A tryptophan in a loop was the landmark of this site, offering its broad ring to the binder's second helix. It belonged to our target, a PadR N-terminal domain-containing transcription regulator from Cellulomonas.

Here was the target: MPAPATPQGSSTRLLVLGCVRIFQPVHGYFLRRELVSWEVDQWAHVHPGSIYNALKSLTRSGLLEEVGVAAAGPRPPRTTYRLTDAGEDEFLTLVRAGLLTVDDPTLFLTAVNMAFTLPRDEVVQTVRTRVGLLEDYLAVLATQIEQILDAKDTPNTATEVPRLISARVRGELEWARDYLDRLAGGAYAFQDEPPLWTPTPEQIEIARAAGVGPGVVIAMAEGDT

And here was the starting minibinder, 63 residues long: GDDDEEEDEIRKQFLLPRLERLAKKRGPSNPELQEQIDMLYILLSKGEVSIRQVAFFLSYYPQ

Structure prediction before any mutation:
Amino acid sequence: MPAPATPQGSSTRLLVLGCVRIFQPVHGYFLRRELVSWEVDQWAHVHPGSIYNALKSLTRSGLLEEVGVAAAGPRPPRTTYRLTDAGEDEFLTLVRAGLLTVDDPTLFLTAVNMAFTLPRDEVVQTVRTRVGLLEDYLAVLATQIEQILDAKDTPNTATEVPRLISARVRGELEWARDYLDRLAGGAYAFQDEPPLWTPTPEQIEIARAAGVGPGVVIAMAEGDT
Amino acid sequence: GDDDEEEDEIRKQFLLPRLERLAKKRGPSNPELQEQIDMLYILLSKGEVSIRQVAFFLSYYPQ
């Protein structure tokens, strides 16, 4: 049997698995609309037309399952999707791999977007490993530049590619070091940490009337405010 | 439109049991989490919190 999808399909797999993981049970139409609203064709290069094929492939691989949902309205039931246990494991594997890739910027971005699904300490350790990899890469690029300049038979303009790559890597290192500082300071929520949100006065009153304590403070991760 | 209301009800029917299961798994050892889940359960049941917000809350926990 053929191997799993190529590395070029990894961002699509991660995004579809992740979106199903959050919103399951989901119809393909809902998933497509949600991913379009995330603008994945712009930053992740995931074409909306490929999403249905990904759903079929992930289901055939046992990472998603199709489920029937009783119709609540006038329409007949539509096929919805849920994540299987294997799908959860593959999703987390893709997030981990994406955080370490140095040659797939799109997969890296999708993994950063989903890093909250991993334990905080694991994200910190993974990003520290990535910093080391990028520092090693800068040293390689510096050597390449010196070799081009020393060669005498190679136009010096050839240094512009490794110089540009070095500038991009240094920019990412600046982000990564700041991110590690924020994580050490307790920023954001990660696996097994409740996201913070702030209930409205009306929500507090409703909970109090139902006998639930009103003192919980939750910072809004993303709200309708 | 009208599809959004039907899907919201279906997702609510899925999300409420997930909140209960999370409370059973993690609530006894984490009273602050238990209170958050209880509040979200009541609010979701009454349509007073975003389904999207509850879905994201639950996504921080393994299935």
């Amino acid at each position: 049997m053929p191997a799993p999808a190529t590395p070029q399909g990894s961002s699509t797999r991660l995004l579809v698995l992740g979106c199903v993981r959050i919103f399951q049970p989901v119809h393909g139409y809902f998933l497509r609309r949600e991913l379009v609203s995330w603008e994945v064709d712009q930053w992740a290069h995931v074409h909306p037309g490929s999403i249905y094929n990904a759903l079929k492939s992930l289901t055939r691989s046992g990472l998603l399952e199709e489920v029937g949902v009783a119709a609540a309205g006038p329409r007949p039931p539509r096929t919805t999707y849920r994540l299987t246990d294997a799908g959860e494991d593959e999703f987390l594997t893709l997030v981990r791999a994406g955080l370490l890739t140095v040659d797939d910027p799109t997969l890296f971005l999708t993994a950063v977007n989903m890093a909250f699904t991993l334990p905080r300490d694991e994200v910190v350790q993974t990003v520290r490993t990535r910093v080391g990899l990028l520092e090693d890469y800068l040293a390689v690029l510096a050597t390449q530049i010196e070799q081009i300049l020393d060669a005498k038979d190679t136009p010096n303009t050839a240094t512009e590619v490794p110089r540009l790559i070095s500038a991009r890597v240094r920019g990412e290192l600046e982000w990564a070091r700041d991110y590690l500082d924020r994580l050490a300071g307790g920023a954001y929520a990660f696996q097994d940490e409740p996201p913070l949100w702030t209930p409205t006065p009306e929500q507090i009153e409703i909970a109090r009337a139902a006998g639930v304590g009103p003192g919980v403070v939750i910072a809004m991760a993303e709200g309708d405010t | 439109g009208d599809d959004d209301e039907e899907e919201d009800e279906i997702r609510k029917q899925f999300l409420l049991p997930r909140l209960e299961r999370l409370a059973k798994k993690r609530g006894p050892s984490n009273p602050e989490l238990q209170e958050q889940i209880d509040m979200l359960y009541i609010l979701l049941s009454k349509g007073e919190v975003s389904i999207r917000q509850v879905a994201f809350f639950l996504s921080y926990y393994p299935q």

That tryptophan was the target's Trp197. The binder's first helix set acidic residues against target Arg33, Arg75 and Arg78, while its third lay on target Ile22, Phe23 and Pro195. Every structure and binding change I'll describe was computed, with nothing measured in the lab. A script made each candidate by mutating the best binder so far, which I'll call the parent.

## Candidate 1

The outcome of Arg11 to Gln, Arg26 to Gln and Gln34 to Met was a large gain in predicted binding. Arg11 had rested against target Phe23 and Phe30. Gln11 touched Val26 and Phe30 and hydrogen-bonded to the backbone of Phe23 and Pro25, a job well suited to an amide. Binder position 26 lost its salt bridge to target Asp192, and position 34 made no lasting contact. Gln11 looked the likeliest cause, though the whole pose also shifted. This became the parent.

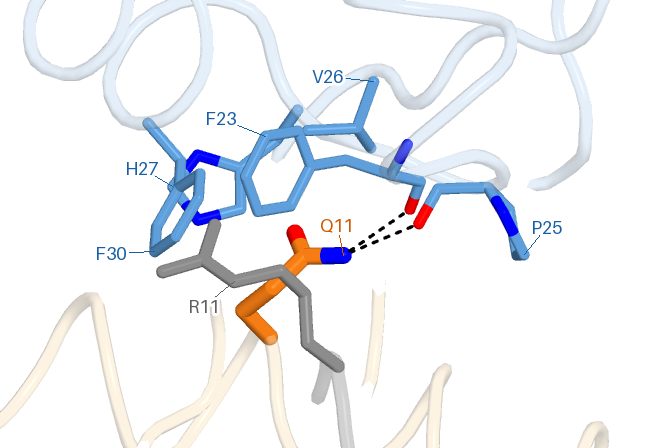
Arg11 to Gln, with the old side chain gray, the new one orange, and target residues including Phe23, Pro25 and Phe30 blue. These views use one predicted model apiece and draw its polar contacts as dashes; a bond that most other predictions lack is treated as absent in the text.

## Candidate 2

For Glu32 to Ile, Leu40 to Tyr and Tyr61 to Glu, the prediction was much weaker binding than the parent's. The original residues had touched target Leu196, Trp197 and Pro194, respectively. The candidate could not be placed reliably, so crowding at the tryptophan or an unwelcome charge near the proline remained guesses.

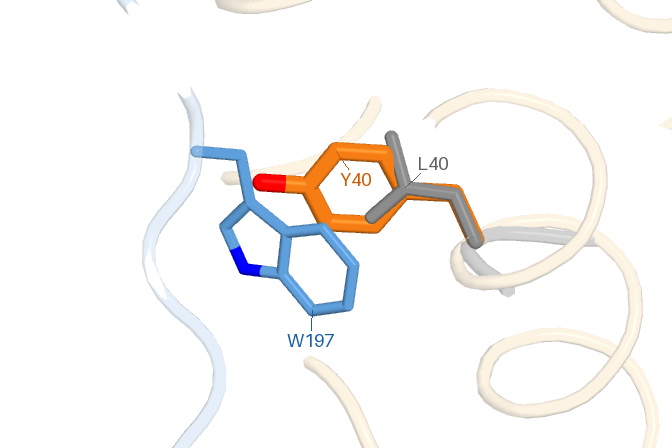
Leu40 to Tyr beside target Trp197, with the candidate laid onto the parent's pose.

## Candidate 3

If I had to sum up the prediction for Phe14 to Leu, Glu35 to Ala and Tyr60 to His in a word, it'd be neutral. Leu14 still reached target Pro25 and Thr80, and Ala35 met Val216. His60 kept target Ala189 and Pro195 but let go of neighbors including Phe116 and Phe190. New packing on Pro195 by binder Phe57 and Tyr61 may have compensated. The parent stayed.

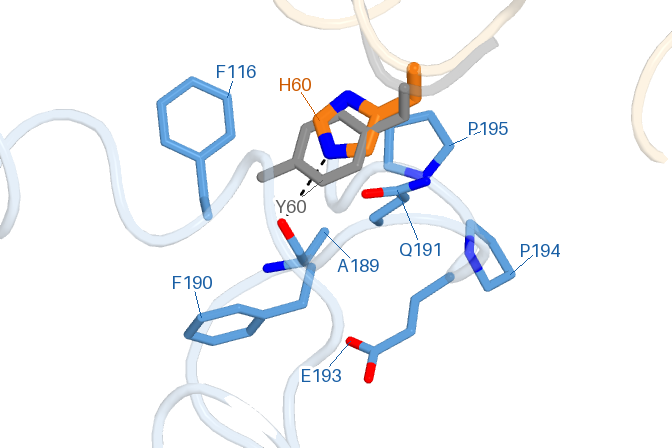
Tyr60 to His among target Phe116, Ala189, Phe190 and Pro195.

## Candidate 4

Met39 to Tyr with Arg52 to Ser brought no real change in predicted binding. Tyr39 occupied much of methionine's greasy patch around target Trp197, Pro199 and Ala207. Ser52 stayed against target Phe23 and replaced the salt bridge to Glu34 with a hydrogen bond, suggesting the charge was dispensable. Neither mutation was kept.

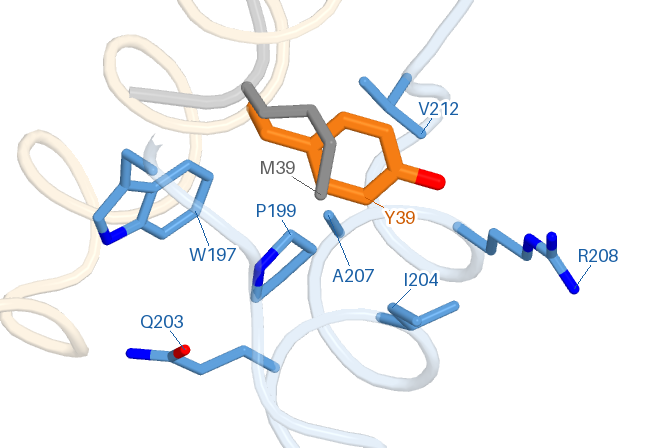
Met39 to Tyr near target Trp197, Pro199 and Ala207.

## Candidate 5

For Glu6 to Asp, Glu7 to Leu and Phe14 to Tyr, computed binding was essentially unchanged. Asp6 preserved the salt bridge to target Arg75, and Tyr14 still lay on Pro25 and Thr80. Leu7 gave up polar bonds to target His27 and Arg78 and leaned on Tyr29 and Phe30, apparently an even trade. The parent remained.

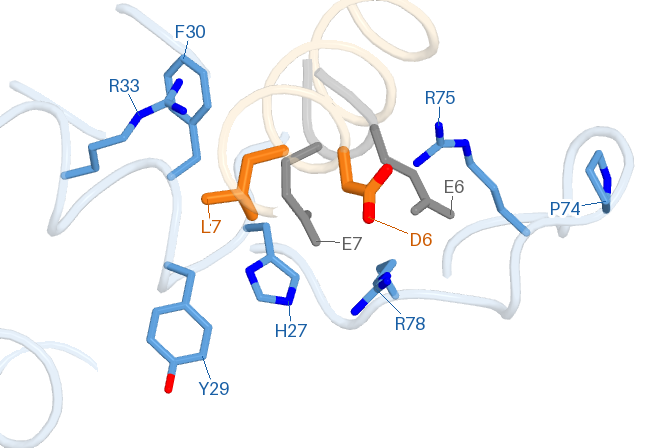
Glu7 to Leu and Glu6 to Asp near target His27, Tyr29, Arg75 and Arg78.

## Candidate 6

In a word, the prediction for Arg18 to Ala with Ile42 to Val was worse. Arg18 had hydrogen-bonded to the target backbone at Ile22 and Gln24, which alanine's methyl group cannot do. Val42 retained the contact with target Val212, so I suspected the missing arginine. Both mutations were dropped.

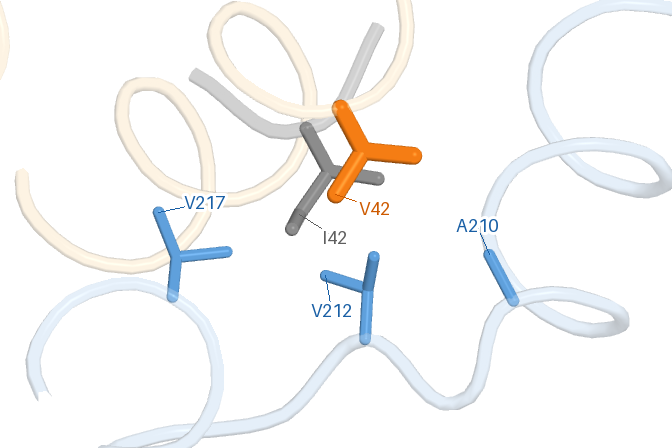
Ile42 to Val beside target Ala210, Val212 and Val217.

## Candidate 7

The outcome of Glu7 to Pro, Gln11 to Ala and Glu35 to Asp was a loss of predicted binding. Ala11 touched target Phe30 but lacked glutamine's backbone hydrogen bonds. Pro7 met target Tyr29 and Phe30, as leucine had, though proline can strain a helix, and Asp35 had no stable partner. Either first-helix mutation could plausibly have hurt, and the parent stood.

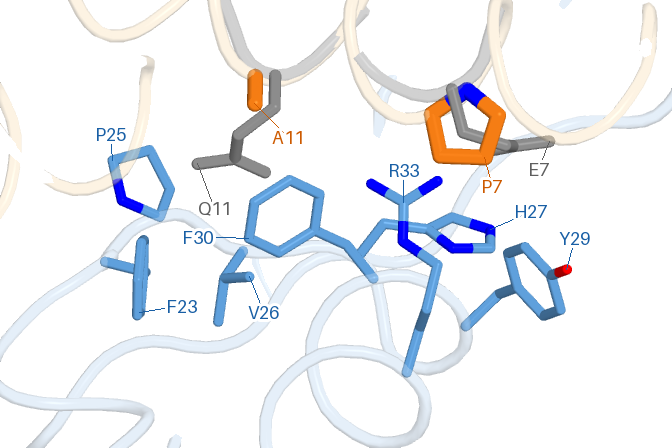
Glu7 to Pro and Gln11 to Ala near target Phe23, Pro25, Tyr29 and Phe30.

## Candidate 8

For Asp38 to Val and Arg52 to Tyr, modelled binding weakened, so neither was kept. Val38 left target Val217 and only grazed Val212 and Val216. Tyr52 lay against target Phe23, Phe30 and Glu34 without arginine's bonds to Glu34 and Ser37. Since serine had been tolerated here, a poorly fitting ring or the loss of Asp38 seemed likelier than the missing positive charge.

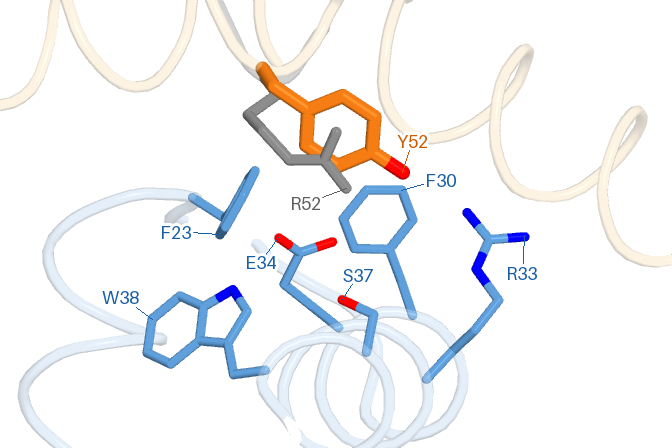
Arg52 to Tyr among target Phe23, Phe30, Glu34 and Ser37.

## Candidate 9

I'd sum up the prediction for Gln11 to Leu, Glu35 to Asp and Tyr61 to Asp as far worse. Leu11 touched target Phe23 and Phe30, but its side chain could not hydrogen-bond. Asp35 met target Val216, while Asp61 lost tyrosine's contact with Pro194. Removing Gln11 and making position 61 acidic had each accompanied an earlier loss, so both were suspects. The parent stayed.

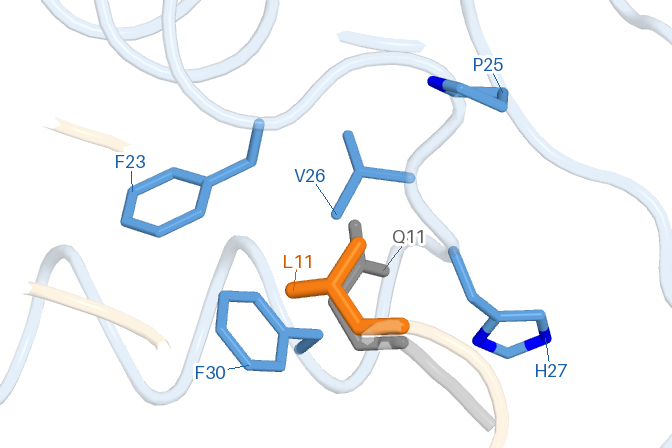
Gln11 to Leu beside target Phe23, Pro25 and Phe30.

## Candidate 10

Asp3 to Val, Asp8 to Ala and Arg52 to His produced a loss of computed binding. The binder's salt bridges from position 3 to target Arg75 and from position 8 to Arg33 vanished, although Val3 found Tyr29. His52 made the same contacts as the tolerated serine, with target Phe23 and Glu34, which pointed toward the missing acids. Nothing was carried forward.

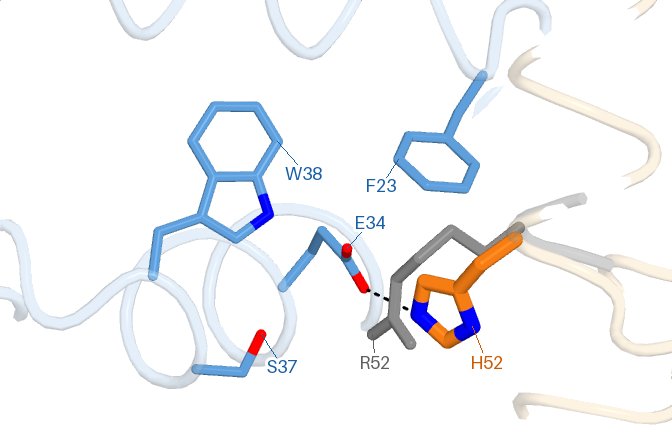
Arg52 to His near target Phe23, Glu34 and Ser37.

## Candidate 11

For Glu6 to Gln, Val49 to Phe and Tyr60 to Leu, predicted binding was about level with the parent, which stayed. Gln6 surrendered the salt bridge to target Arg75, while Phe49 reached Trp197 and Gln203, perhaps offsetting it. Leu60 still covered target Phe116, Ala189, Phe190 and Pro195, so that patch seemed not to require a ring.

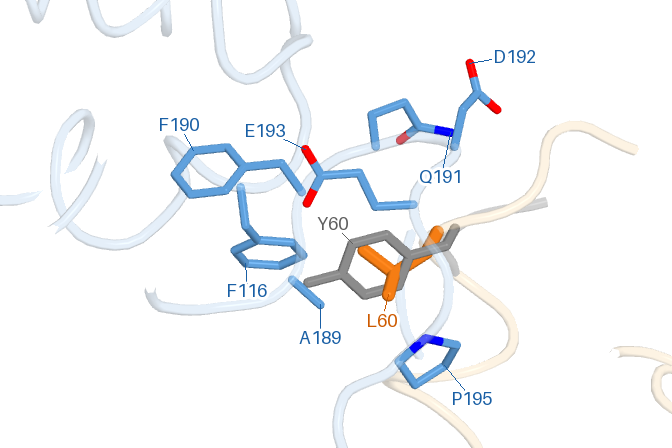
Tyr60 to Leu among target Phe116, Ala189, Phe190 and Pro195.

## Candidate 12

My word for Leu40 to Val with Leu43 to Tyr, as modelled, would be worse. Val40 still touched target Trp197. Tyr43 kept leucine's partners, adding target Ala207 and a hydrogen bond to the Gln203 backbone. But binder Met39 came away from Trp197 and Pro199, so the larger ring may have displaced its neighbor. The pair was discarded.

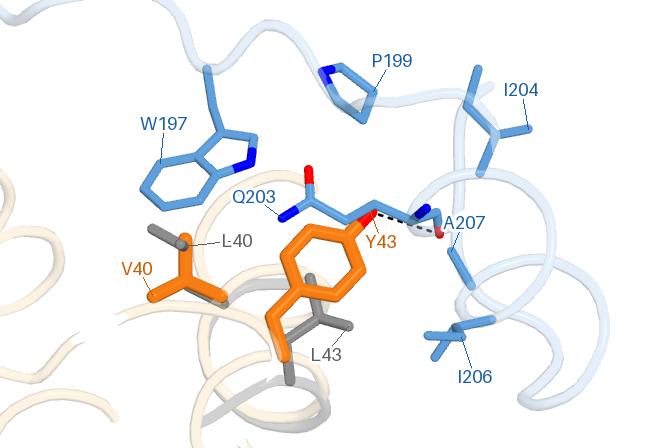
Leu43 to Tyr and Leu40 to Val near target Trp197, Gln203 and Ala207.

## Candidate 13

The outcome of Asp8 to Asn and Met39 to Trp was no real change in predicted binding. Asn8 held target Arg33 through a hydrogen bond in place of a salt bridge. Trp39, like methionine, covered target Trp197, Pro199, Ile204 and Ala207, a surface that apparently accepted various large side chains. The parent remained.

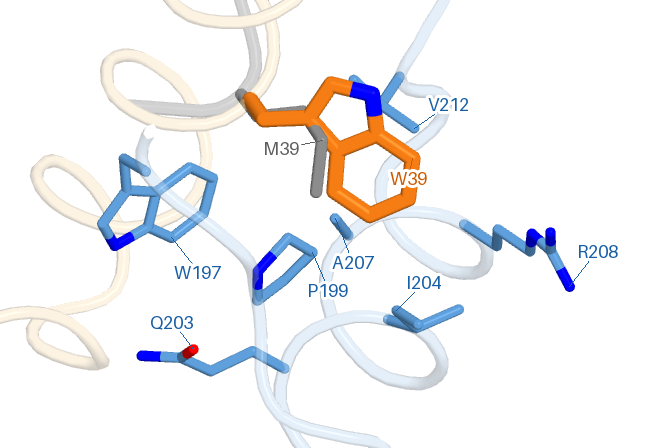
Met39 to Trp beside target Trp197, Pro199, Ile204 and Ala207.

## Candidate 14

For Ile10 to Val and Leu43 to Val, computed binding was about the same, and neither was adopted. Val10 kept target Arg78 but lost His27 and Ala72. Val43 kept target Gln203 and Ile206 but lost Trp197. The longer side chains' extra reach seemed to contribute little.

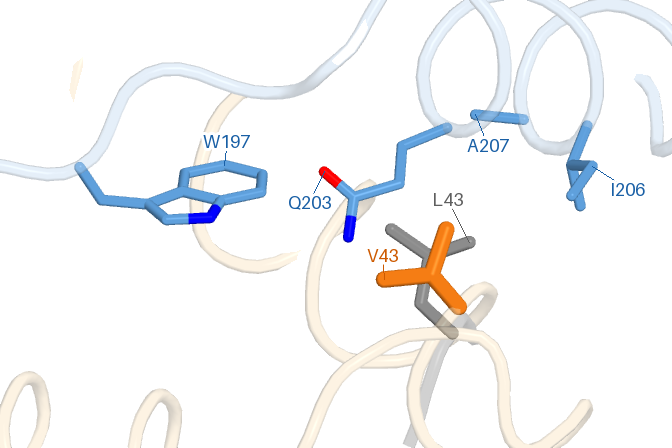
Leu43 to Val near target Trp197, Gln203 and Ile206.

## Candidate 15

If I had to sum up the prediction for Glu7 to Tyr and Pro17 to Ala in a word, it'd be better. Tyr7 gave up glutamate's bonds to target His27 and Arg78 and set its ring against His27 and Tyr29, plausible company for an aromatic. Binder position 17 had no lasting contact before or after, but replacing proline may have steadied the helix. I couldn't separate the two effects, and both mutations entered the new parent.

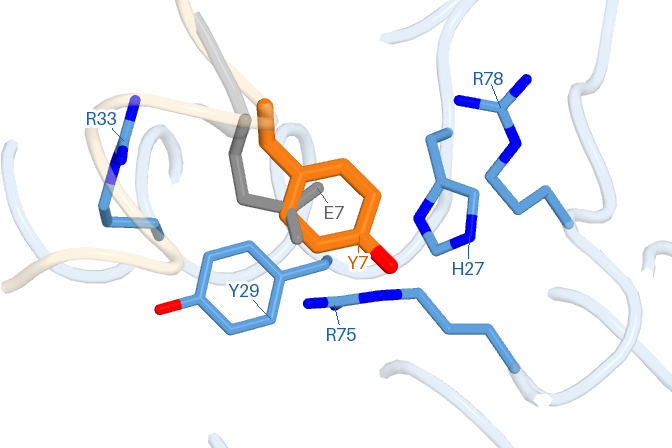
Glu7 to Tyr beside target His27, Tyr29 and Arg78.

## Candidate 16

Lys24 to Arg with Glu48 to Leu gave no real change in modelled binding. Arg24 stayed on target Ile218 and added a salt bridge to Glu222. Leu48 removed a negative charge near target Glu202 while retaining Gln203 and Ile206. Both looked helpful, and the contacts didn't clearly explain the flat result, though binder Arg52 slipped off target Phe23. Neither was kept.

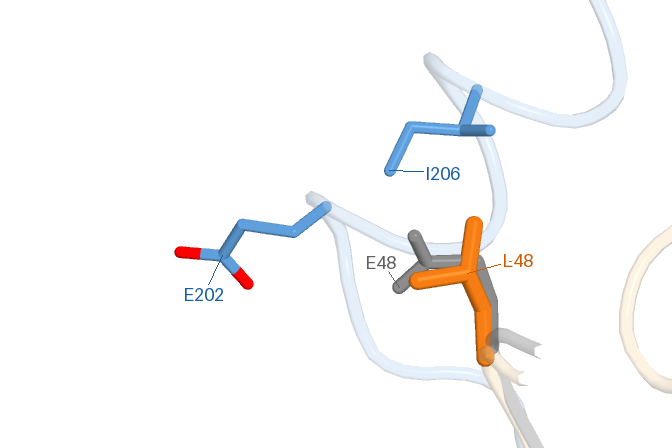
Glu48 to Leu beside target Glu202 and Ile206.

## Candidate 17

For Lys24 to Arg and Tyr41 to Phe, predicted binding was essentially unchanged. This time Arg24 lost target Ile218, and Phe41 lost tyrosine's contacts with Val217 and Met220. That edge of the interface probably bore little weight. The parent stood.

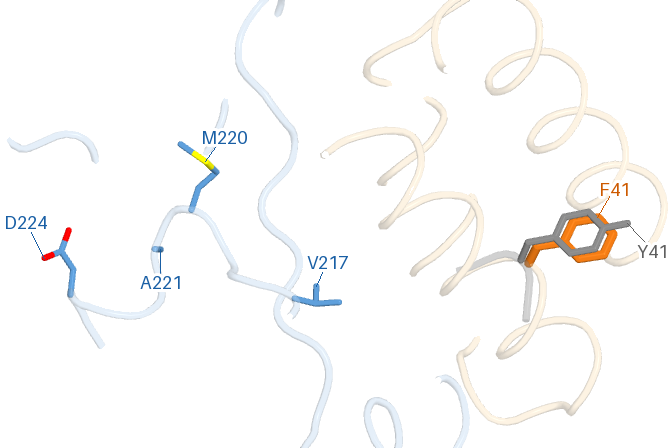
Tyr41 to Phe near target Val217 and Met220.

## Candidate 18

In a word, Asp4 to Trp, Phe14 to Thr and Ile51 to Phe were predicted to be worse. Trp4 lay against target Tyr29 and Arg33 without aspartate's hydrogen bonds and salt bridge. Thr14 lost target Thr80, and Phe51 lost Phe23. Binder Asp3 also parted from target Arg75, and Gln11 from Pro25, so a loosened polar network was a plausible cause. These mutations were dropped.

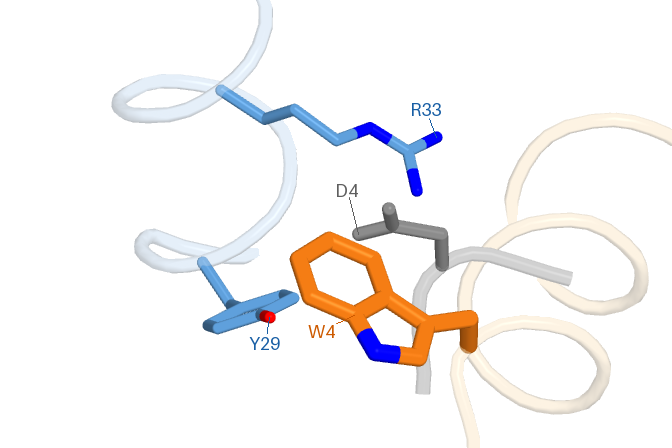
Asp4 to Trp beside target Tyr29 and Arg33.

## What the target wanted

The best design was candidate 15, predicted to bind far better than the start. It carried Arg11 to Gln, Arg26 to Gln, Gln34 to Met, Glu7 to Tyr and Pro17 to Ala.

Here was its sequence: GDDDEEYDEIQKQFLLARLERLAKKQGPSNPELMEQIDMLYILLSKGEVSIRQVAFFLSYYPQ

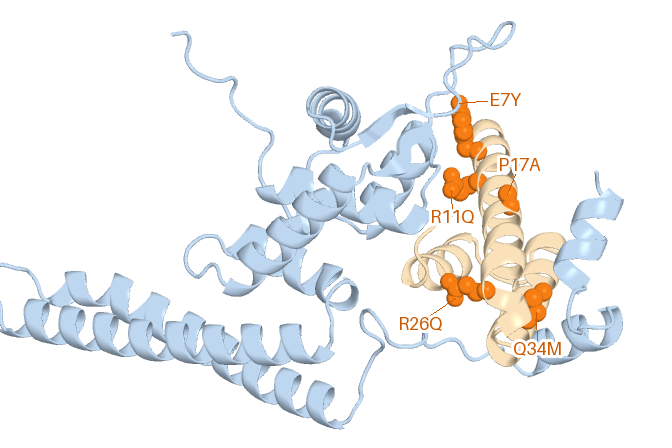
The final complex, with the target pale blue, the binder pale orange and side chains that differ from the start as orange spheres.

Mutations always came in groups, so my advice on single positions is inference. On the binder's first helix, the predictions favored Gln11 and Arg18, donating hydrogen bonds to the target backbone from Ile22 to Pro25. They favored acids at positions 3 and 4 facing target Arg75 and Arg33, and Tyr7 against His27 and Tyr29, together with alanine at 17.

Around target Trp197, they favored hydrophobic packing, with a large side chain at binder position 39, leucine at 40, and leucine or valine at 43. Binder positions 14 and 60 accepted either a ring or leucine.

What the predictions argued against, with less certainty about each culprit, was an acid at binder position 61, tyrosine at 40, 43 or 52, proline in the first helix, and trading that helix's polar anchors at 3, 4, 11 and 18 for nonpolar side chains.